Minibinder recognition of a SnoaL-like domain-containing protein from Rhizorhabdus

Target sequence: MSDPHNLKLVERVIGAWKTRDSQVFFELFHHDVVYDDVPLGKVMKGHDQFREFYETSIVAFPDIAMTLVAATADAKAGGAEWTLSGTFTGETELLGKPTGKRFEIRGASFLRFEDGKISYLADYWDMVALSTQLGIGG

Starting binder sequence: RRRERRPGEPPRPGDELTRADVLRLSFGMKIRVKTLYVERGLGFDPEVSRRINQFYEEVVDLDLTDAEFEALAAEKLAELVAMLEEDERRARQ

This is the structural model for those sequences.
């Protein structure tokens, strides 16, 4: 049932976060990709909306990195467990003035595949843990 | 009333909120409700974030003062706390 091509997509999309290059994601994403950041309640449709989300993330956390812990994929769906880390050094509209604090949180993704690309990706992570570690939200 | 605030300075009750102000305040609403879920040992309901995003979209362009926003936000938070209390009752069953 394992699908090596789709497993590689999972591994590569997780590894893309540290690259600071949104084009790496677009090689992996279907042109109609839906990226769902579940804790934020934010759904991004297509490459342009994801690009904006990613670029804002690297402004806030220039050293952002996602590290794969475990992955699985079959022909239709995939999953990943990962950690996400970064240091809050850049001001953004959402997060305000940077605190200089580092974070490291655990998370998971659910993925779907279409035409050899990622067509859907939902991220699940602990927003309270993030805000506590960064010294914000409060 | 025109008053410049330093970047990152919180608004005062009479300040007209910028879009960035409303975004940050709505993010804080998410943290407040999620914290209550954790404190009560409940699994988080992703609907909470979606409802707060909808609230943000309803109010962001209304040129509200901080005091006006706080009043509307208090109503929304009360609704979300009621959802939390219902989830808590179900979990005891």
């Amino acid at each position: 049932m394992s699908d090596p091509h789709n497993l590689k997509l999972v591994e590569r999309v997780i590894g893309a976060w540290k690259t600071r290059d949104s084009q790496v994601f677009f090689e992996l994403f279907h042109h109609d990709v839906v990226y769902d950041d579940v804790p934020l309640g934010k759904v991004m449709k297509g490459h342009d909306q994801f690009r904006e989300f990613y670029e804002t993330s690297i402004v806030a956390f220039p050293d952002i990195a996602m590290t794969l812990v475990a992955a699985t994929a079959d022909a239709k769906a995939g999953g990943a467990e990962w950690t996400l880390s970064g240091t809050f050094t850049g001001e953004t509209e959402l997060l305000g003035k940077p605190t200089g604090k580092r974070f490291e949180i655990r998370g998971a993704s659910f993925l779907r595949f279409e035409d050899g690309k990622i067509s859907y990706l939902a991220d699940y992570w602990d927003m309270v843990a993030l805000s506590t570690q960064l010294g914000i939200g409060g | 009333r025109r008053r410049e605030r330093r970047p990152g300075e919180p608004p005062r009750p009479g300040d007209e909120l910028t879009r960035a102000d409303v975004l940050r305040l709505s993010f804080g609403m998410k943290i407040r409700v999620k914290t209550l879920y954790v404190e009560r040992g409940l699994g988080f309901d992703p609907e909470v974030s979606r409802r707060i995003n909808q609230f943000y979209e309803e109010v962001v362009d209304l040129d509200l003062t901080d005091a006006e926003f706080e009043a509307l936000a208090a109503e929304k938070l009360a609704e979300l706390v009621a959802m939390l209390e219902e989830d808590e009752r179900r979990a005891r069953q």

All structures and binding effects described here are predicted by computation, and none has been measured.

1. The P7N/I31W variant is predicted to bind less strongly than the starting binder. Pro7 lies in a loop with no lasting target contact, while Ile31, on helix 1, rests against target Met127 and Ser131. An indole ring may be too bulky for that spot, although the variant cannot be placed reliably enough to tell. The starting binder remains the working design.

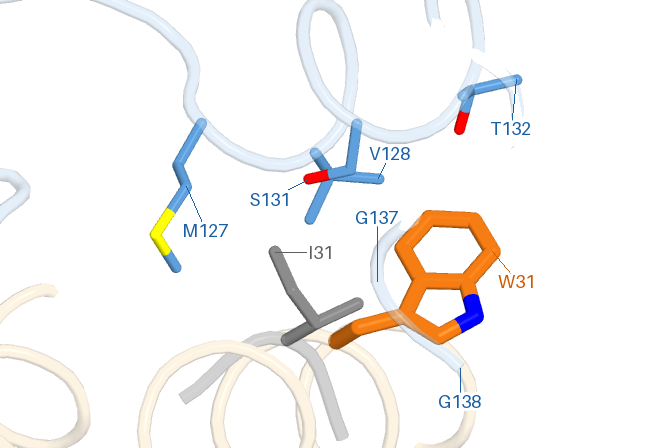
I31W near target Met127, Ser131 and Gly137, with the old side chain in gray, the new one in orange and target residues in blue. Each close-up shows one of several predicted models, with close polar atoms joined by dashes; the description keeps to bonds found in a majority of the models.

2. The pair R24M/K34E is predicted to underperform the working design. On helix 1, Arg24 hydrogen-bonds to the backbone of target Glu93 and touches Gly96, and Lys34 lies against target Met127. Methionine cannot donate that bond, and glutamate reverses the charge at position 34. Either change could matter, but the variant's binding geometry is uncertain. Neither is kept.

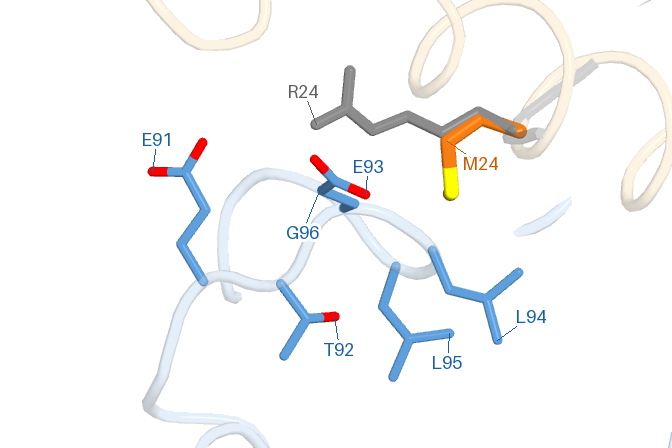
R24M, overlaid on the earlier pose, near target Glu93, Leu94 and Gly96.

3. With F27M/I31L, computed binding is weakened relative to the working design. Phe27, on helix 1, sits among target Leu94, Leu95 and Met127, with Ile31 one turn along. Both replacements are hydrophobic, but one gives up a flat ring and the other moves a branch point. No dependable pose emerges, and the pair is dropped. This patch may require a particular shape as well as nonpolar character.

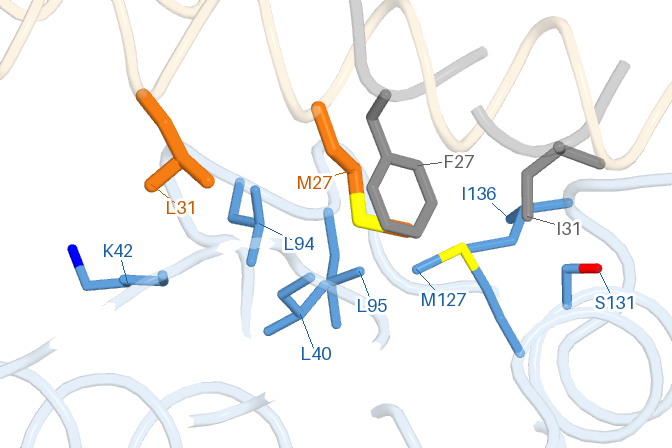
F27M/I31L among target Leu94, Leu95, Met127 and Ser131.

4. The V22K/G28R variant is expected to bind more strongly. Neither helix 1 position has a steady target contact beforehand. Lys22 still has none, and Arg28 only grazes target Ile136. Nearby, binder Phe27 gains contact with Ile136, while Ile31 loses target Met127. These shifts do not clearly explain the gain, though replacing glycine may steady the helix. Both mutations enter the working design.

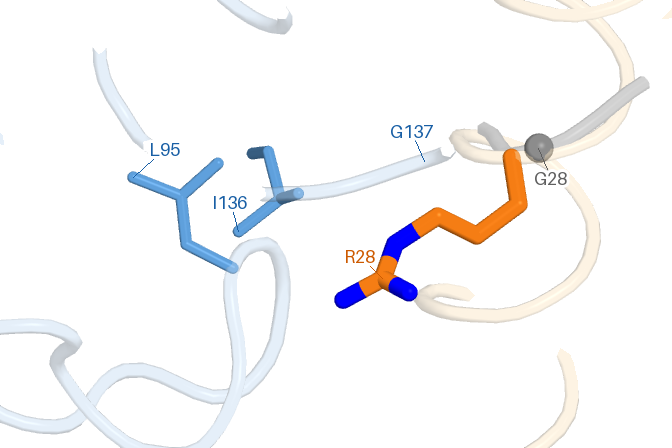
G28R beside target Leu95, Ile136 and Gly137.

5. The pair R28N/K30F is predicted to underperform the working design by a wide margin. Lys30, on helix 1, hydrogen-bonds to the backbone of target Leu40 and lies along Met127. Phenylalanine puts a rigid ring in place of that flexible chain, while asparagine shortens the reach of position 28 toward target Ile136. With no reliable pose, crowding at position 30 is only a possibility. Both mutations are discarded.

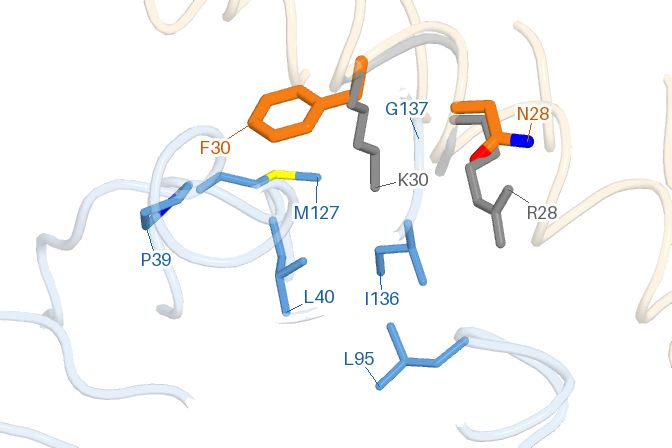
R28N/K30F, overlaid on the earlier pose, near target Leu40, Met127 and Ile136.

6. With K30L/I31V, computed binding is greatly weakened. Leucine removes the bond from Lys30 to target Leu40 and introduces a branch beside Met127. Valine trims a carbon from Ile31, which now meets target Ser131 and Gly137. The neighboring side chains may fit less closely despite both being nonpolar, but their new contacts are unresolved. The working design stands.

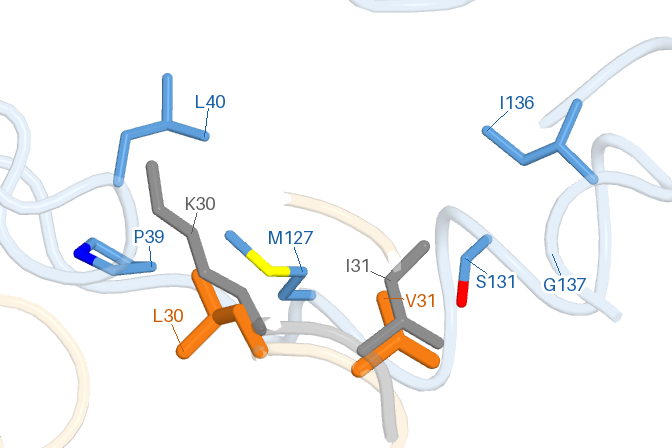
K30L/I31V near target Leu40, Met127, Ser131 and Gly137.

7. The R28M/T35D variant is predicted to bind far less strongly. Both original residues make only light contact from helix 1, Arg28 with target Ile136 and Thr35 with target Val128. Methionine removes a positive charge, and aspartate, a poor helix former, puts a negative one near a nonpolar side chain. The variant has no trustworthy pose, and such faint original contacts do not explain so large a loss. It is set aside.

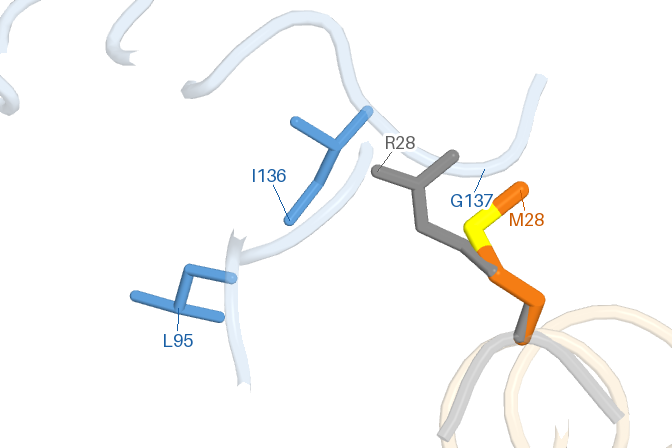
R28M, overlaid on the earlier pose, near target Leu95, Ile136 and Gly137.

8. The pair L23V/P46D is predicted to fall far short of the working design. Leu23, on helix 1, leans on target Leu94, and Pro46, on helix 2, brushes target Val38. Valine has less reach than leucine, and aspartate offers a charge where proline offers a nonpolar ring. Hydrophobic contact may suffer at both sites, though the model does not settle on a complex. Neither mutation is retained.

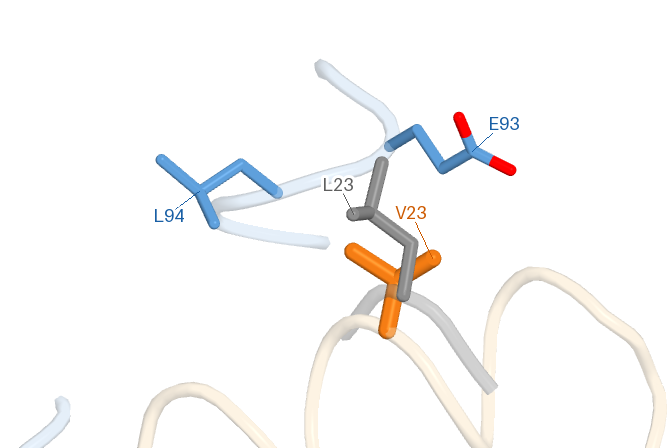
L23V beside target Glu93 and Leu94.

9. With L23G/R50A, computed binding is weakened. Gly23 only skims target Glu93 and Leu94. On helix 2, Arg50 lightly touches target Asp36 and Gly41, and alanine keeps only the latter contact. Binder Arg19 gains a salt bridge to target Glu93, Ala20 shifts from Glu93 to Glu91, and Ile31 loses target Gly137. The new ion pair apparently does not offset the losses, which include leucine's cover over Leu94. The pair is dropped.

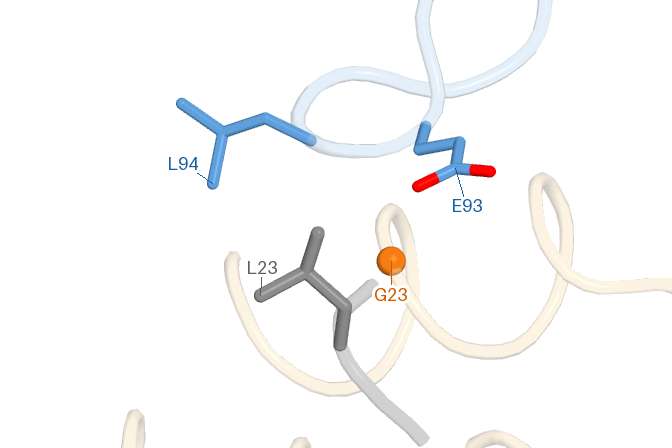
L23G next to target Glu93 and Leu94.

10. The L23V/N53M variant is expected to bind much less strongly. Valine again shortens the side chain facing target Leu94. Asn53, on helix 2, hydrogen-bonds to the backbone of target Leu40 and Gly41, a role that methionine is poorly equipped to fill. No reliable pose is found. Because this trial shares L23V with trial 8, the cost of losing the amide cannot be separated out. The working design is unchanged.

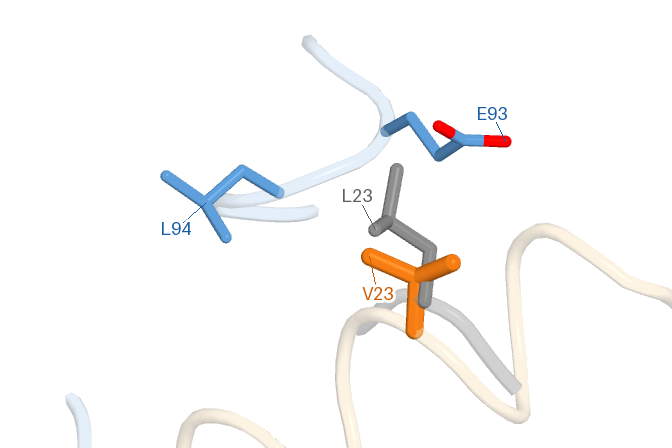
L23V with target Glu93 and Leu94.

11. The pair R24K/T35W is predicted to underperform the working design severely. Lysine keeps the charge of Arg24, but its shorter side chain may not reproduce the bond to the backbone of target Glu93. Tryptophan adds considerable bulk where Thr35 only just reaches target Val128. A lost bond and a clash are both plausible, and the uncertain pose distinguishes neither. The variant is discarded.

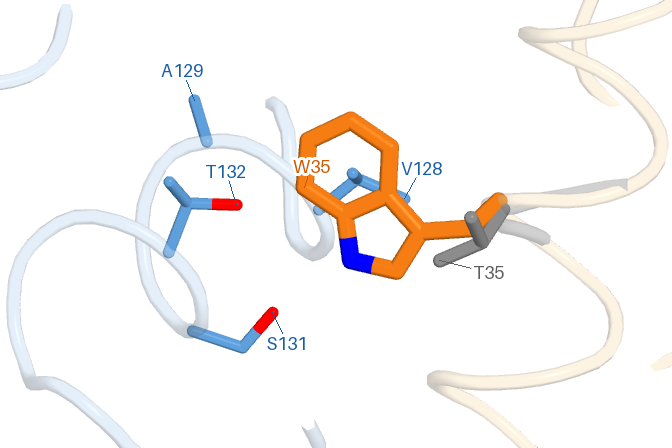
T35W, overlaid on the earlier pose, near target Val128, Ser131 and Thr132.

12. With F27I/S49R, computed binding is sharply weakened. In the working design, Phe27 spans target Leu40, Leu94, Leu95, Met127 and Ile136, a spread that isoleucine is unlikely to cover. Ser49, on helix 2, hydrogen-bonds to the backbone of target Pro39 and sits against Leu40, where arginine may be too long. These remain inferences, since the variant cannot be positioned with confidence. Neither mutation is kept.

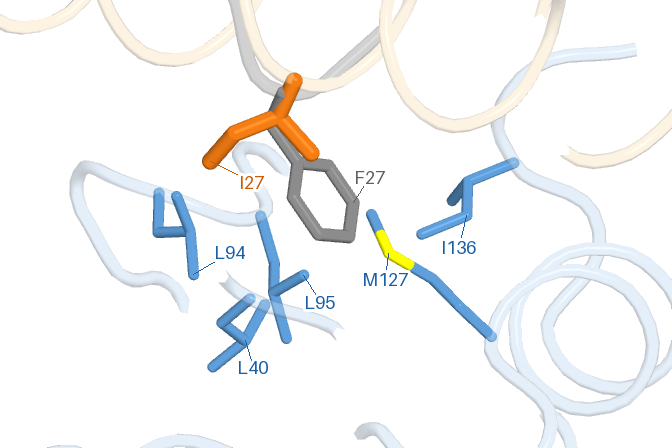
F27I, overlaid on the earlier pose, among target Leu40, Leu94, Leu95, Met127 and Ile136.

13. The L23F/K34Y variant is predicted to bind far less strongly. Aromatic rings replace Leu23, against target Leu94, and Lys34, against target Met127. The new contacts are unresolved, but the result suggests that a hydrophobic neighbor does not guarantee room for a ring. The working design stays as it is.

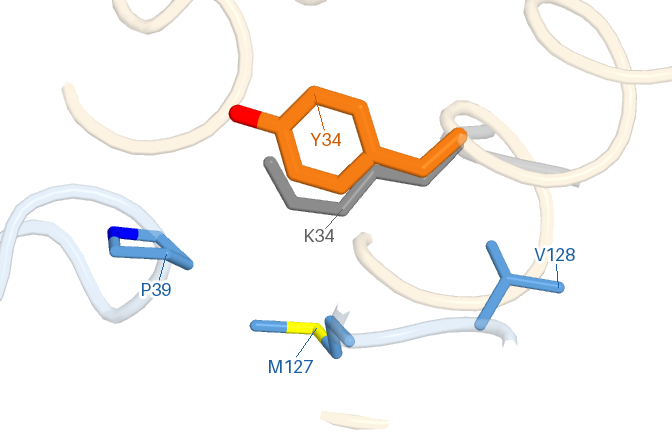
K34Y near target Pro39, Met127 and Val128.

14. The pair K30M/F44Q is predicted to outperform the working design. Met30 keeps the contact with target Met127 but gives up lysine's bond to Leu40. In a binder loop, Phe44 rests on target Val38, whereas Gln44 hydrogen-bonds to target Asp126 and the backbone of Met127 and Val128, and also touches Val128.

Elsewhere, binder Arg28 gains a bond to the backbone of target Leu95, Ile31 reaches Ile136, and Pro46 settles against Val38, while Phe27 loses Ile136 and Ser49 loses Leu40. The glutamine's polar network is an attractive explanation, though its share cannot be separated from that of methionine. Both mutations are carried forward.

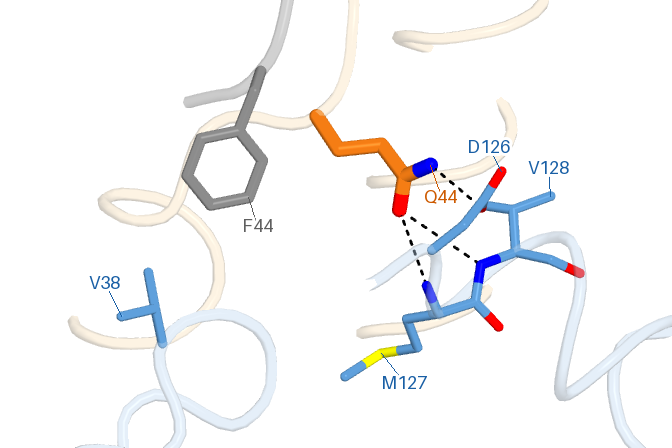
F44Q with target Val38, Asp126, Met127 and Val128.

15. With K34Q/A71R, computed binding is improved relative to the working design. Gln34 exchanges lysine's firmer contact with target Met127 for light touches on Pro39, Met127 and Val128. Position 71, on helix 3, has no steady target contact before or after. Binder Gln44 trades its bond to target Asp126 for one to the backbone of Trp125, now resting against Asp126 instead of Val128, and Ser49 regains target Leu40. A neutral residue at position 34 may let its neighbors seat better, but the contacts give no clear cause. Both mutations join the working design.

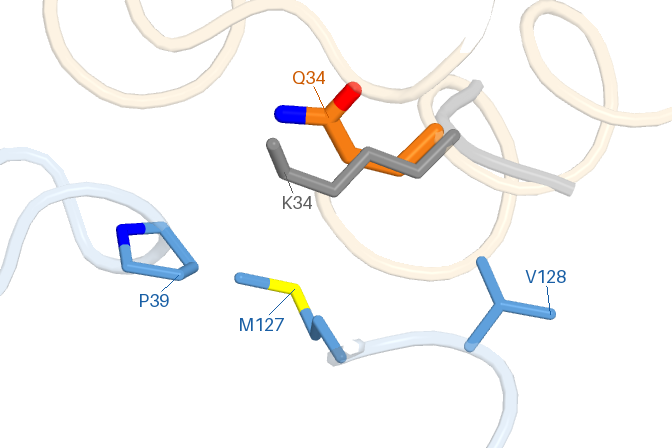
K34Q beside target Pro39, Met127 and Val128.

16. The L23R/S49A variant is expected to bind less strongly. Leu23 contacts target Glu93 and Leu94, while Arg23 keeps only Leu94 and brings its positive charge close to target Lys42. Ala49 lacks the hydroxyl that bonds to the backbone of target Pro39 and merely brushes Pro39, Leu40 and Gly41. Binder Pro46 loses target Val38, although Arg32 picks up Gly138. Charge repulsion and the missing hydrogen bond could both contribute. The pair is not kept.

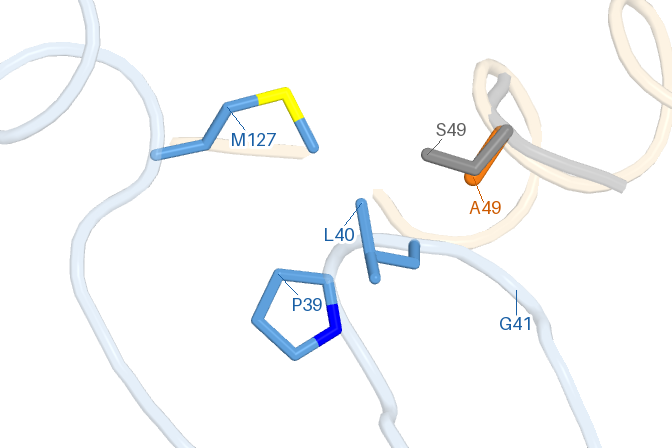
S49A near target Pro39, Leu40 and Gly41.

17. The pair M30L/I31R is predicted to underperform the working design by a large margin. Leu30 still meets target Met127, but Arg31 retains only target Ile136, losing isoleucine's contacts with Ser131 and Gly137. Binder Gln34 closes on Met127, Ser49 loses target Leu40, and Asn53 loses its bond to the Leu40 backbone while gaining contact with Gly41. A poorer fit on helix 1 may therefore disturb helix 2 as well. Both mutations are discarded.

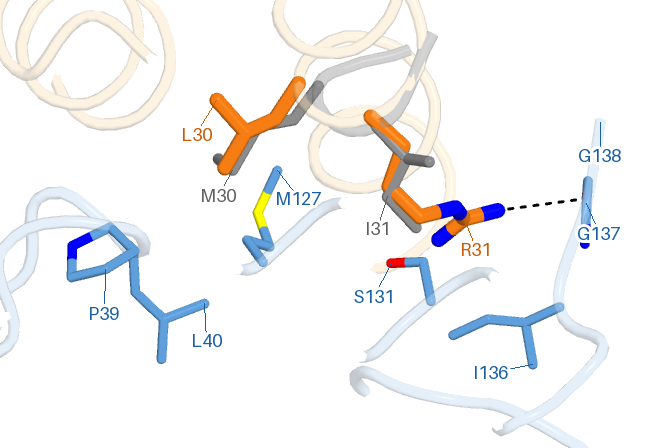
M30L/I31R near target Met127, Ser131, Ile136 and Gly137.

18. With R28A/Q34F, computed binding is greatly weakened. Alanine removes most of the side chain with which Arg28 now contacts target Gly137. Phenylalanine puts a ring where Gln34 lightly meets target Pro39, Met127 and Val128. The pose is unreliable, but the result echoes that with tyrosine in trial 13 and is consistent with limited room at position 34. The working design stands.

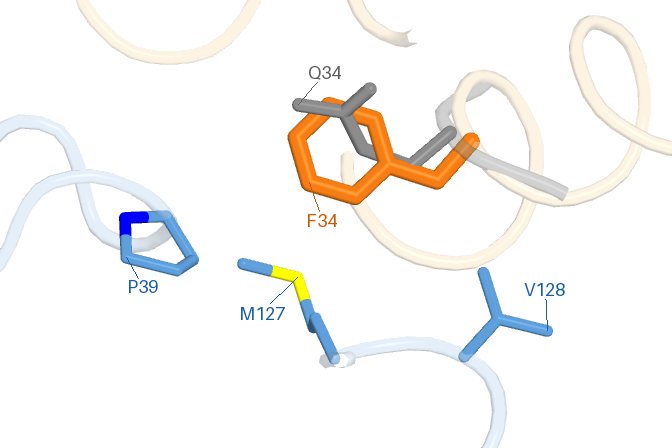
Q34F, overlaid on the earlier pose, near target Pro39, Met127 and Val128.

19. The R28I/Q44I variant is predicted to bind far less strongly. Isoleucine replaces the long, charged Arg28 beside target Gly137. It also replaces Gln44, which lies against target Asp126 and hydrogen-bonds to the backbone of Trp125 and Met127. A hydrocarbon side chain cannot reproduce an amide's bonds, which may account for part of the loss, though no dependable structure confirms this. Neither mutation is adopted.

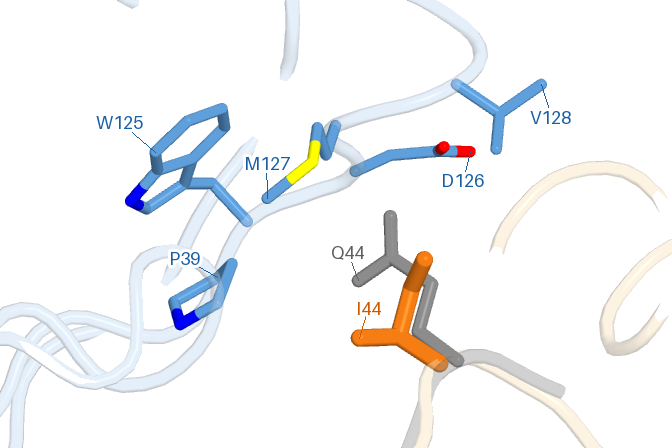
Q44I, overlaid on the earlier pose, near target Trp125, Asp126 and Met127.

The best design overall is the one reached in trial 15, carrying V22K/G28R/K30M/K34Q/F44Q/A71R. It is predicted to bind far better than the starting binder, and its interface is modelled with confidence.

Final binder sequence: RRRERRPGEPPRPGDELTRADKLRLSFRMMIRVQTLYVERGLGQDPEVSRRINQFYEEVVDLDLTDAEFERLAAEKLAELVAMLEEDERRARQ

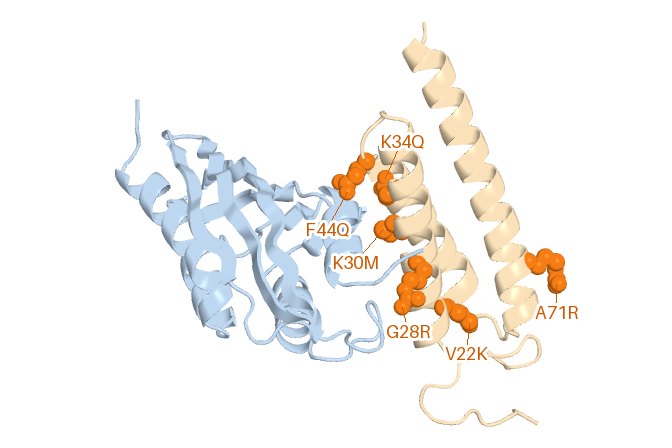
The final complex, with the target in pale blue, the binder in pale orange and the side chains that differ from the start as orange spheres.

The predictions favor a binder that combines closely fitted nonpolar side chains with hydrogen bonds to the target's backbone. Since every trial changes a pair of residues, the preference at any single position is an inference.

On helix 1, the favored residues are leucine at position 23 against target Glu93 and Leu94, phenylalanine at 27 against Leu40, Leu94 and Leu95, unbranched methionine at 30 against Met127, and isoleucine at 31 against Ser131, Ile136 and Gly137. Around them, binder Ala20 meets target Glu93, Arg28 meets target Gly137, and binder Val38 meets target Val128. The predictions also favor keeping arginine at 24 and a neutral, flexible glutamine at 34. Binder Lys22 and Arg71 accompany predicted gains but have no evident role at the interface.

The loop and helix 2 supply the polar anchors. The favored arrangement has glutamine at 44 bonding to the backbone of target Trp125 and Met127, a small serine at 49 bonding to that of Pro39, and asparagine at 53 bonding to that of Leu40 and Gly41. Binder Pro46 adds a nonpolar contact with target Val38.

The predictions disfavor variants that reshape binder positions 23, 27 or 31, even conservatively, that replace Arg28, or that strip the hydrogen-bonding groups from 44, 49 or 53. They also argue against aromatic rings at 30, 34 and 35, acidic residues at 34, 35 and 46, and a positive charge at 23 near target Lys42. Against this target, shape and well-placed polar groups appear to count for more than added hydrophobic bulk.